# Designing a minibinder against a Streptomycetaceae SMI1/KNR4 family protein

Target sequence: MMSEVERVLPGLHAHRRTRARGIDWRCLEEALGVVFPDDYKELAGFYPAFEVCDFFRVGGPRPGGERAFLDSILSDLEDLQESYDAEMTTYRPHPAPEDGGLLPWGESSSGDRYYWRIEDQRPVAIVTGSRSDDFWEFPGSLSEFLAAWLGGTVQPTGQPTMEQLGGARYLVFGP

Starting binder: SRRRRLERFYKRYLRRYSRFAENIRNPERKKKYEEFIKILKSIDFENLTPKEFLELFYDIYFDMFLKR

Co-folded model of the target and the binder:
Amino acid sequence: MMSEVERVLPGLHAHRRTRARGIDWRCLEEALGVVFPDDYKELAGFYPAFEVCDFFRVGGPRPGGERAFLDSILSDLEDLQESYDAEMTTYRPHPAPEDGGLLPWGESSSGDRYYWRIEDQRPVAIVTGSRSDDFWEFPGSLSEFLAAWLGGTVQPTGQPTMEQLGGARYLVFGP
Amino acid sequence: SRRRRLERFYKRYLRRYSRFAENIRNPERKKKYEEFIKILKSIDFENLTPKEFLELFYDIYFDMFLKR
């Protein structure tokens, strides 16, 4: 849950709303064939989008912005399909015929994409995608992954180290 | 064709970077990131594989933005 992320990003709690934003999760879940995890709904519902280490961005849909969010996700899935067709990855976009397709949640300034691997309409792992051969999997939730990476207990392949990024820090967007 | 596929990957990544730049709020970082995009646009990719192309983009990014 987001308390784990707050431990590695001090001060983030001050940006937490007291009530969740009215995001139309049912519409998005039906359109994408997924059940979003509780930690992501907490992130999107209670926090503004934030950029970590001047490097990667995390944020969810905004109320009234569900169409724009969906369009962005579908565009990212098309990009992944193209990479798969070019044999630059073995991962397929969600939905995949054999299950195990990827659904994006984040991106970096170096061109990385960050995903869930989806099985039976549910996230079962985090997958980071860097360059054609640098896909890496974390067997945990989004909030566990963020806490582990920013806290220095895991190092996703192809990603800069926290030392190279100058230490964990963040900047929030908008209200 | 291979050439057309490489051009699609090239344009895709440049579009991705341009979109990222739009939301950079710090003016100095935005200017540096736009310089990065300009450098990528100057690369002659004609004899590169898609993998070599991406490795080059990432190497330039790491050199410009990451110390140590």
């Amino acid at each position: 849950m987001m308390s784990e992320v707050e431990r590695v990003l001090p001060g983030l709690h001050a940006h937490r709303r007291t009530r969740a934003r009215g995001i139309d999760w049912r519409c998005l879940e039906e359109a994408l064939g997924v059940v979003f995890p509780d930690d992501y709904k907490e992130l999107a519902g209670f926090y503004p989008a934030f950029e970590v280490c001047d490097f990667f961005r995390v944020g969810g849909p905004r109320p009234g912005g569900e169409r724009a969010f969906l369009d962005s996700i579908l565009s990212d899935l098309e990009d992944l399909q193209e990479s798969y067709d070019a044999e630059m990855t073995t991962y397929r976009p969600h939905p995949a015929p054999e299950d195990g397709g990827l659904l994006p949640w984040g991106e970096s300034s170096s061109g990385d994409r960050y995903y869930w691997r989806i099985e039976d309409q549910r996230p079962v792992a985090i997958v980071t995608g860097s360059r054609s051969d640098d896909f890496w999997e974390f067997p945990g939730s989004l909030s566990e992954f963020l806490a582990a990476w920013l806290g220095g207990t895991v190092q996703p392949t192809g990603q800069p180290t926290m030392e190279q990024l100058g230490g964990a820090r963040y900047l929030v967007f908008g209200p | 064709s291979r050439r057309r596929r490489l051009e699609r990957f090239y344009k895709r990544y440049l579009r991705r970077y341009s979109r990222f730049a739009e939301n950079i709020r710090n003016p100095e970082r935005k200017k540096k990131y736009e310089e990065f995009i300009k450098i990528l646009k100057s690369i002659d990719f004609e004899n590169l594989t898609p993998k070599e192309f991406l490795e080059l983009f990432y190497d330039i990014y790491f050199d410009m933005f990451l110390k140590r």

All structures and outcomes here come from computation, not experiment.

## Variant 1

R16→G + F20→L + K67→A is predicted to fall far short of the running best, the starting design. No reliable pose emerges. In the binder's first helix, R16 pairs with target D79 and hydrogen-bonds to the G111 backbone, while F20 lies against target R57 and E107–S109. Losing the charge and the ring plausibly costs more than losing K67, which only grazes the target.

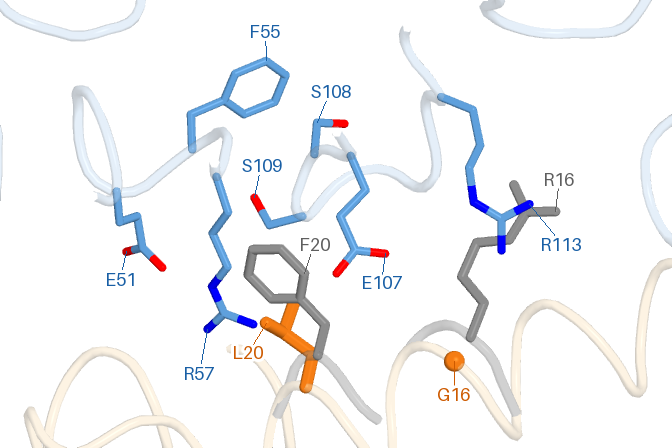
F20→L and R16→G overlaid on the earlier pose near target R57, E107–S109 and R113, with old side chains gray, new ones orange and target residues blue. Each close-up shows one of several predicted models, with close polar atoms joined by dashes; the discussion ignores those that don't recur across predictions.

## Variant 2

R5→L + E55→D + L66→I likely binds much more loosely than the running best, according to the prediction. The binder's L5 moves from target A86 to M88, D55 keeps the salt bridge to target R131, and I66 adds target F55 and Q164 to its P160 contact. These local contacts hardly explain the drop, but binder R16 also loses its bonds to target D79 and G111.

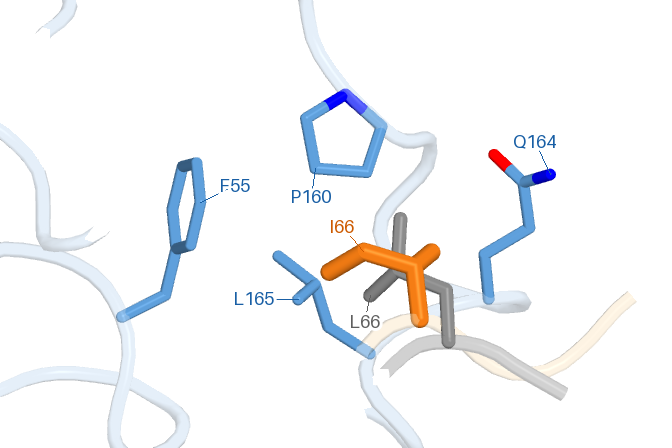
L66→I beside target F55, P160 and Q164.

## Variant 3

With N23→K + R29→Q + L66→V, predicted binding is greatly reduced. Binder K23 gains a salt bridge to target E107, but Q29 scarcely reaches target D54, and the shorter V66 leaves target P160. Binder F20 also loses its backbone hydrogen bond to target R57. The new ion pair apparently cannot offset the thinner contact elsewhere.

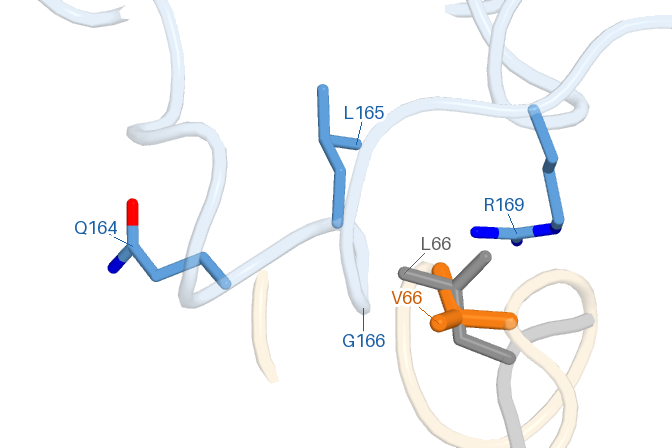
L66→V near target Q164 and L165, with the old binder overlaid on the new pose.

## Variant 4

R8→H + R16→Q + N23→Q may make the binder far less potent, the modelling suggests. It yields no dependable pose. Binder R8 and R16 had paired with E82 and D79 on an acidic target helix, and neither replacement carries a full positive charge. Weaker attraction could contribute, though the changes cannot be separated.

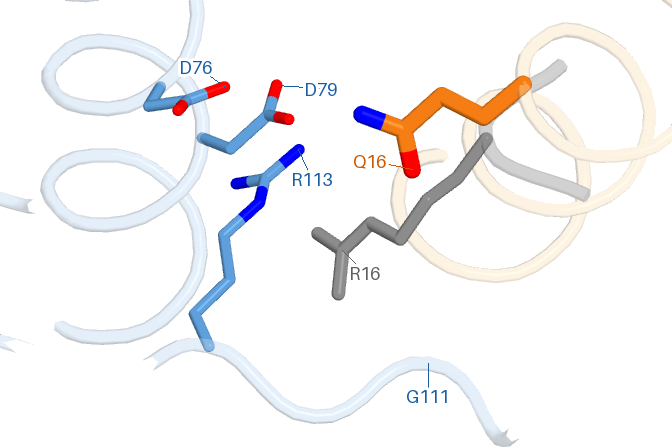
R16→Q overlaid on the earlier pose near target D79, G111 and R113.

## Variant 5

For Y17→L + F20→L + N23→K, computed affinity is sharply down. Binder Y17 had covered target S110 and G111 and hydrogen-bonded to the S110 backbone, whereas L17 makes no stable contact. L20 retains only target E107, and K23 just brushes target R57. Broad rings seem to cover these small target residues better than leucines do.

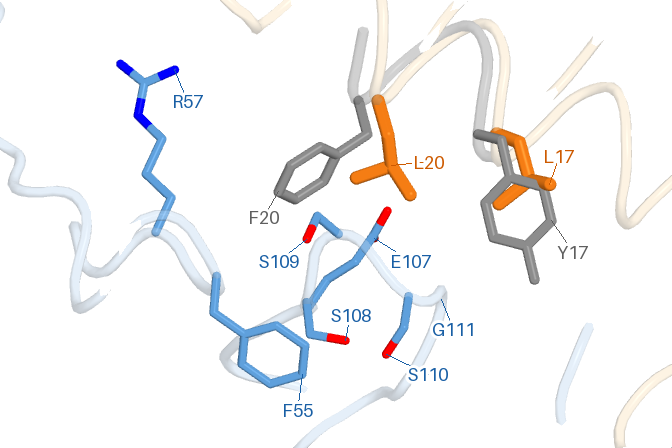
F20→L and Y17→L beside target R57 and E107–G111.

## Variant 6

The R5→I + F20→M + Y61→F variant looks, in the model, like a much worse binder than the running best. Its placement is uncertain. Binder Y61, in the third helix, had packed on target F55, S109 and S110 and hydrogen-bonded to S109. Phenylalanine lacks the hydroxyl, but the simultaneous loss of the binder's F20 ring could matter as much.

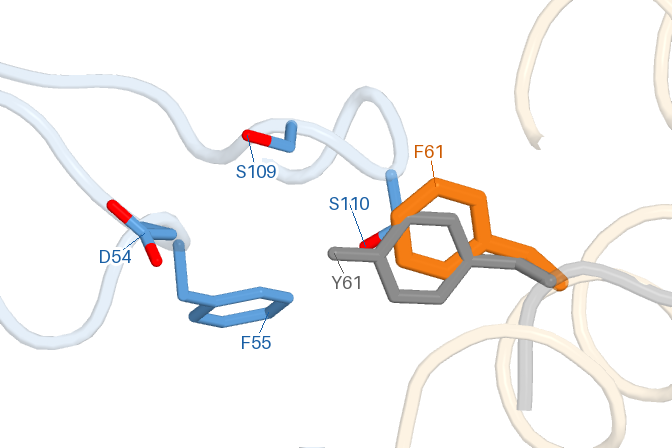
Y61→F near target F55, S109 and S110.

## Variant 7

F9→Y + R16→G + Y61→M is predicted to underperform the running best by a wide margin. No convincing complex forms. The changes add a hydroxyl where binder F9 meets target E82 and M88, and remove the R16 side chain and Y61 ring. Stripping contacts from separate helices may be more than the interface tolerates.

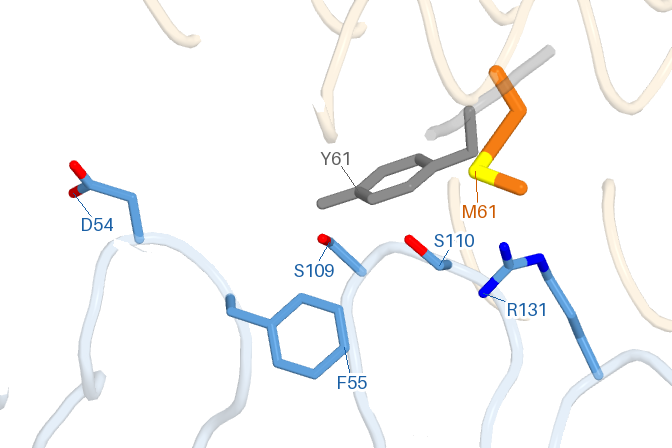
Y61→M near target F55, S109 and S110.

## Variant 8

R5→A + R8→H + N23→L is expected to bind far more loosely, and has no trustworthy pose. Binder R5 had rested on target A86, R8 had paired with target E82, and N23 barely reached the target. These modest contacts do not readily explain so large an effect.

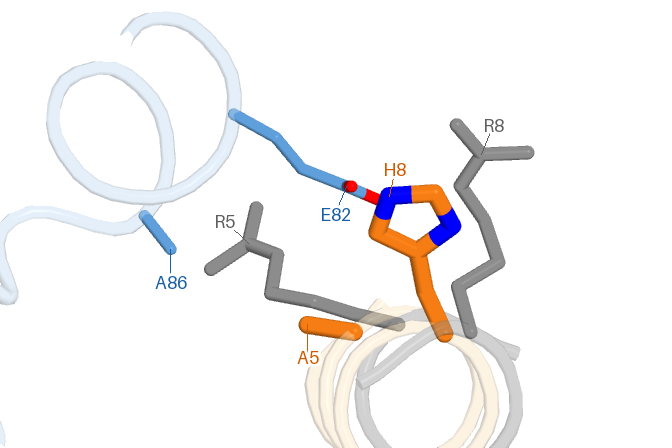
R8→H and R5→A overlaid on the earlier pose beside target E82 and A86.

## Variant 9

After I24→V + Y58→R + L66→P, modelled binding drops steeply. The pose is unresolved. Binder Y58 had sat among target S110, D112, S130 and R131, hydrogen-bonding to the side chain and backbone of D112. Arginine there may be repelled by R131, while proline constrains the binder's tail near target P160.

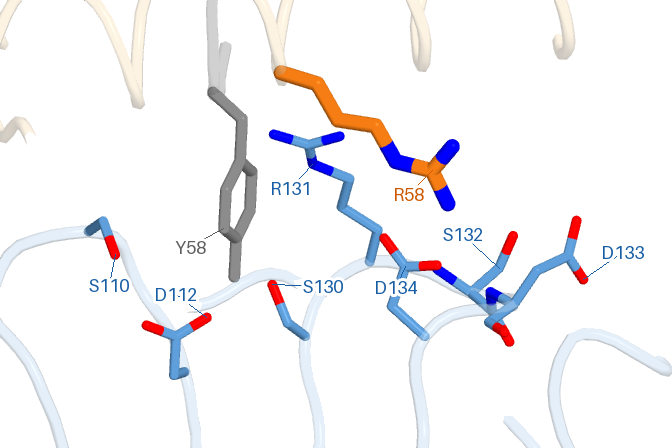
Y58→R overlaid on the earlier pose among target S110, D112 and R131.

## Variant 10

R25→L + R29→F + K32→R is predicted to make the binder more potent, and becomes the running best. In the binder's loop, R25 had touched only target F173, but L25 also packs on L171 and V172, a patch suited to a nonpolar side chain. F29, in the second helix, gives up the salt bridge to target D54, lies against D54 and S109, and removes a positive charge near target R169. R32 makes no lasting contact.

Binder R15, R19 and N26 gain polar contacts with target D79, S72 and D54, respectively. Better packing is a plausible cause, though no change is tested alone.

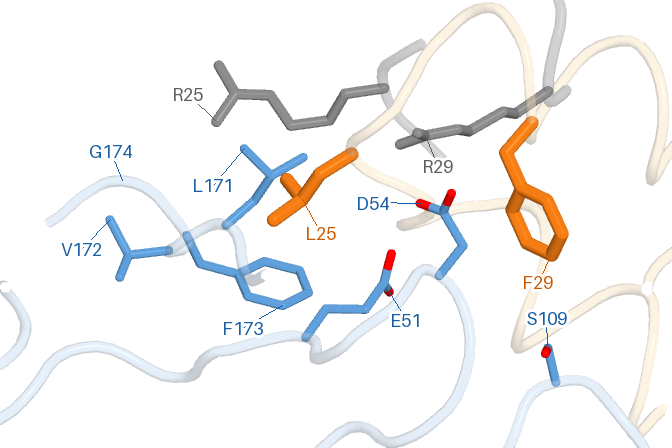
R25→L and R29→F against target D54, S109 and L171–F173.

## Variant 11

With N26→W + Y33→E + K51→S, predicted affinity falls heavily, and no pose is well supported. Bulky tryptophan replaces binder N26, which hydrogen-bonded to target D54. Glutamate replaces the binder's Y33 ring on target S109 and may bring negative charge too near D54. Binder K51 had made only glancing contact.

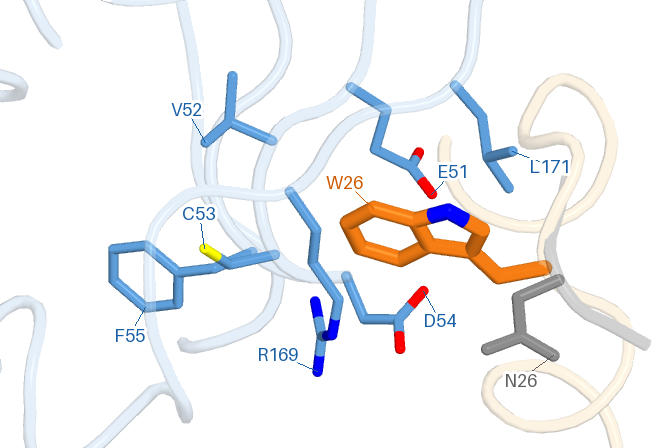
N26→W overlaid on the earlier pose near target E51, D54 and F55.

## Variant 12

The F9→L + I24→L + Y33→N variant looks like a far weaker binder in the prediction. Binder L9 still packs on target M88, and position 24 stays marginal. N33, however, loses target S109, and binder Y17 lets go of S110. Poorer coverage of this serine loop is the likeliest explanation.

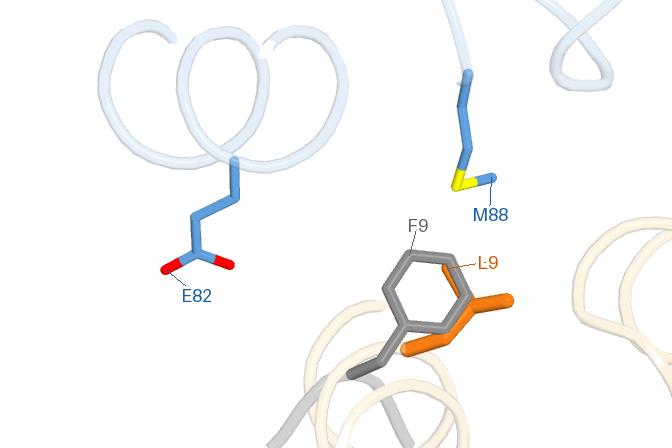
F9→L beside target E82 and M88.

## Variant 13

F20→N + L54→F + E55→K is predicted to trail the running best badly. Binder N20 hydrogen-bonds to the target's S108 backbone but lacks the ring's broad packing. Binder F54 shifts from target M88 to R131 and S132. K55 loses the salt bridge to target R131, as expected when a charge is reversed.

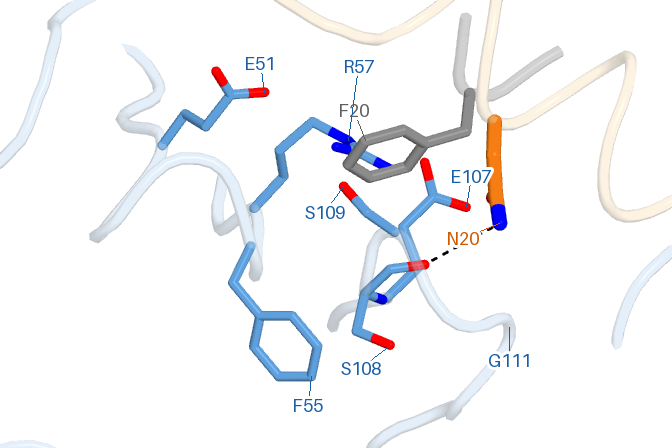
F20→N near target R57 and E107–S109.

## Variant 14

R5→K + F29→H + Y61→S likely loosens modelled binding a great deal. Binder K5 and S61 lose steady contact, and H29 keeps target D54 but not S109. The pose shifts, bringing binder F65 onto target S109 and S110. Serine presumably cannot fill the space that tyrosine occupied.

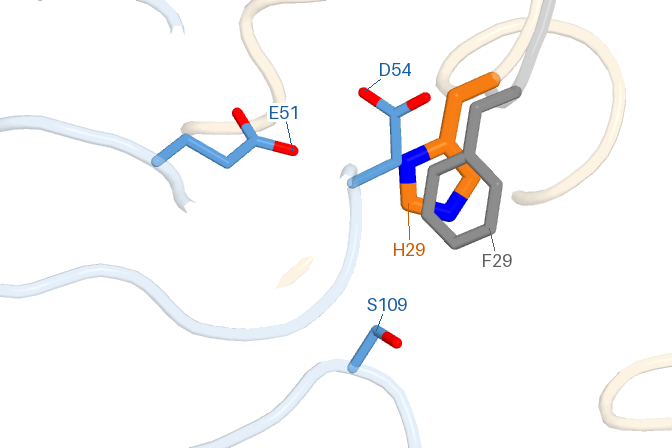
F29→H near target D54 and S109.

## Variant 15

Y10→K + R12→M + S18→E improves predicted binding and becomes the running best. Binder M12 keeps the packing on target D79 but drops the salt bridge to E82. Positions 10 and 18 make no steady contact before or after. Binder L25 gains a backbone hydrogen bond to target E51, and K51 settles on target S132, while Y58 loses a hydrogen bond to target S110 and L66 leaves target Q164. The contacts offer no clear explanation, although K10 and E18 might favor the binder's helix.

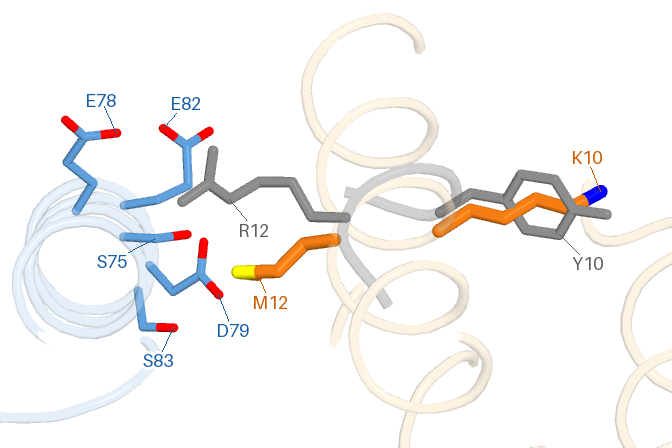
R12→M and Y10→K, shown with target D79 and E82.

## Variant 16

R8→V + Y33→F + K67→R is predicted to leave the binder about equally potent, and is not carried forward. Binder V8 touches target E82 without a salt bridge, F33 packs on target S109 without a hydrogen bond, and R67 remains marginal. Both bonds seem dispensable, although binder Y13 and Y58 gain contacts with target G111 and S110 that may compensate.

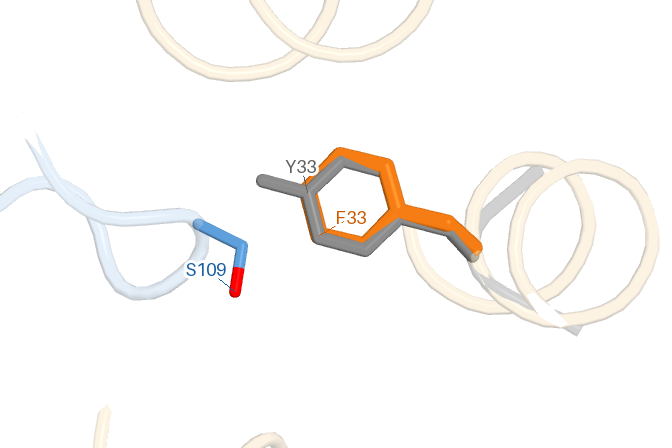
Y33→F against target S109.

## What this target wants from a binder

The best design is variant 15, which carries Y10→K + R12→M + S18→E + R25→L + R29→F + K32→R and is predicted to bind better than the start.

Final binder: SRRRRLERFKKMYLRRYERFAENILNPEFKKRYEEFIKILKSIDFENLTPKEFLELFYDIYFDMFLKR

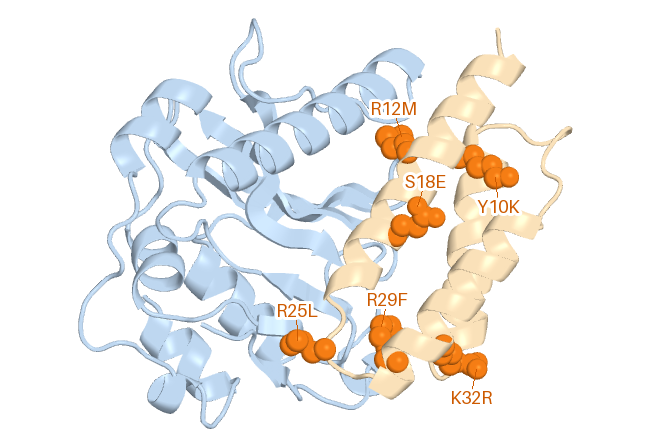
The final complex, with the target pale blue, the binder pale orange and side chains that differ from the start as orange spheres.

Because every variant combines changes, the roles of individual positions are inferred. The predictions favor aromatic coverage of the target's E107–D112 segment by binder Y17, F20, F29, Y33, Y58 and Y61. At position 33 the ring seems to matter more than the hydroxyl, while Y17, Y58 and Y61 also supply hydrogen bonds.

Around this core, they favor binder R15, R16 and R19 facing target D76, D79 and E107, and binder E55 opposite target R131. Nonpolar side chains suit binder position 25 on target L171–F173, positions 9 and 54 on M88, and position 66 on P160. Binder N26 supplies a compact polar partner for target D54.

The predictions argue against replacing the central rings with nonaromatic side chains, removing R16 or reversing the charge at position 55. Salt bridges at binder positions 8, 12 and 29 appear more negotiable, provided the replacement still packs against the target.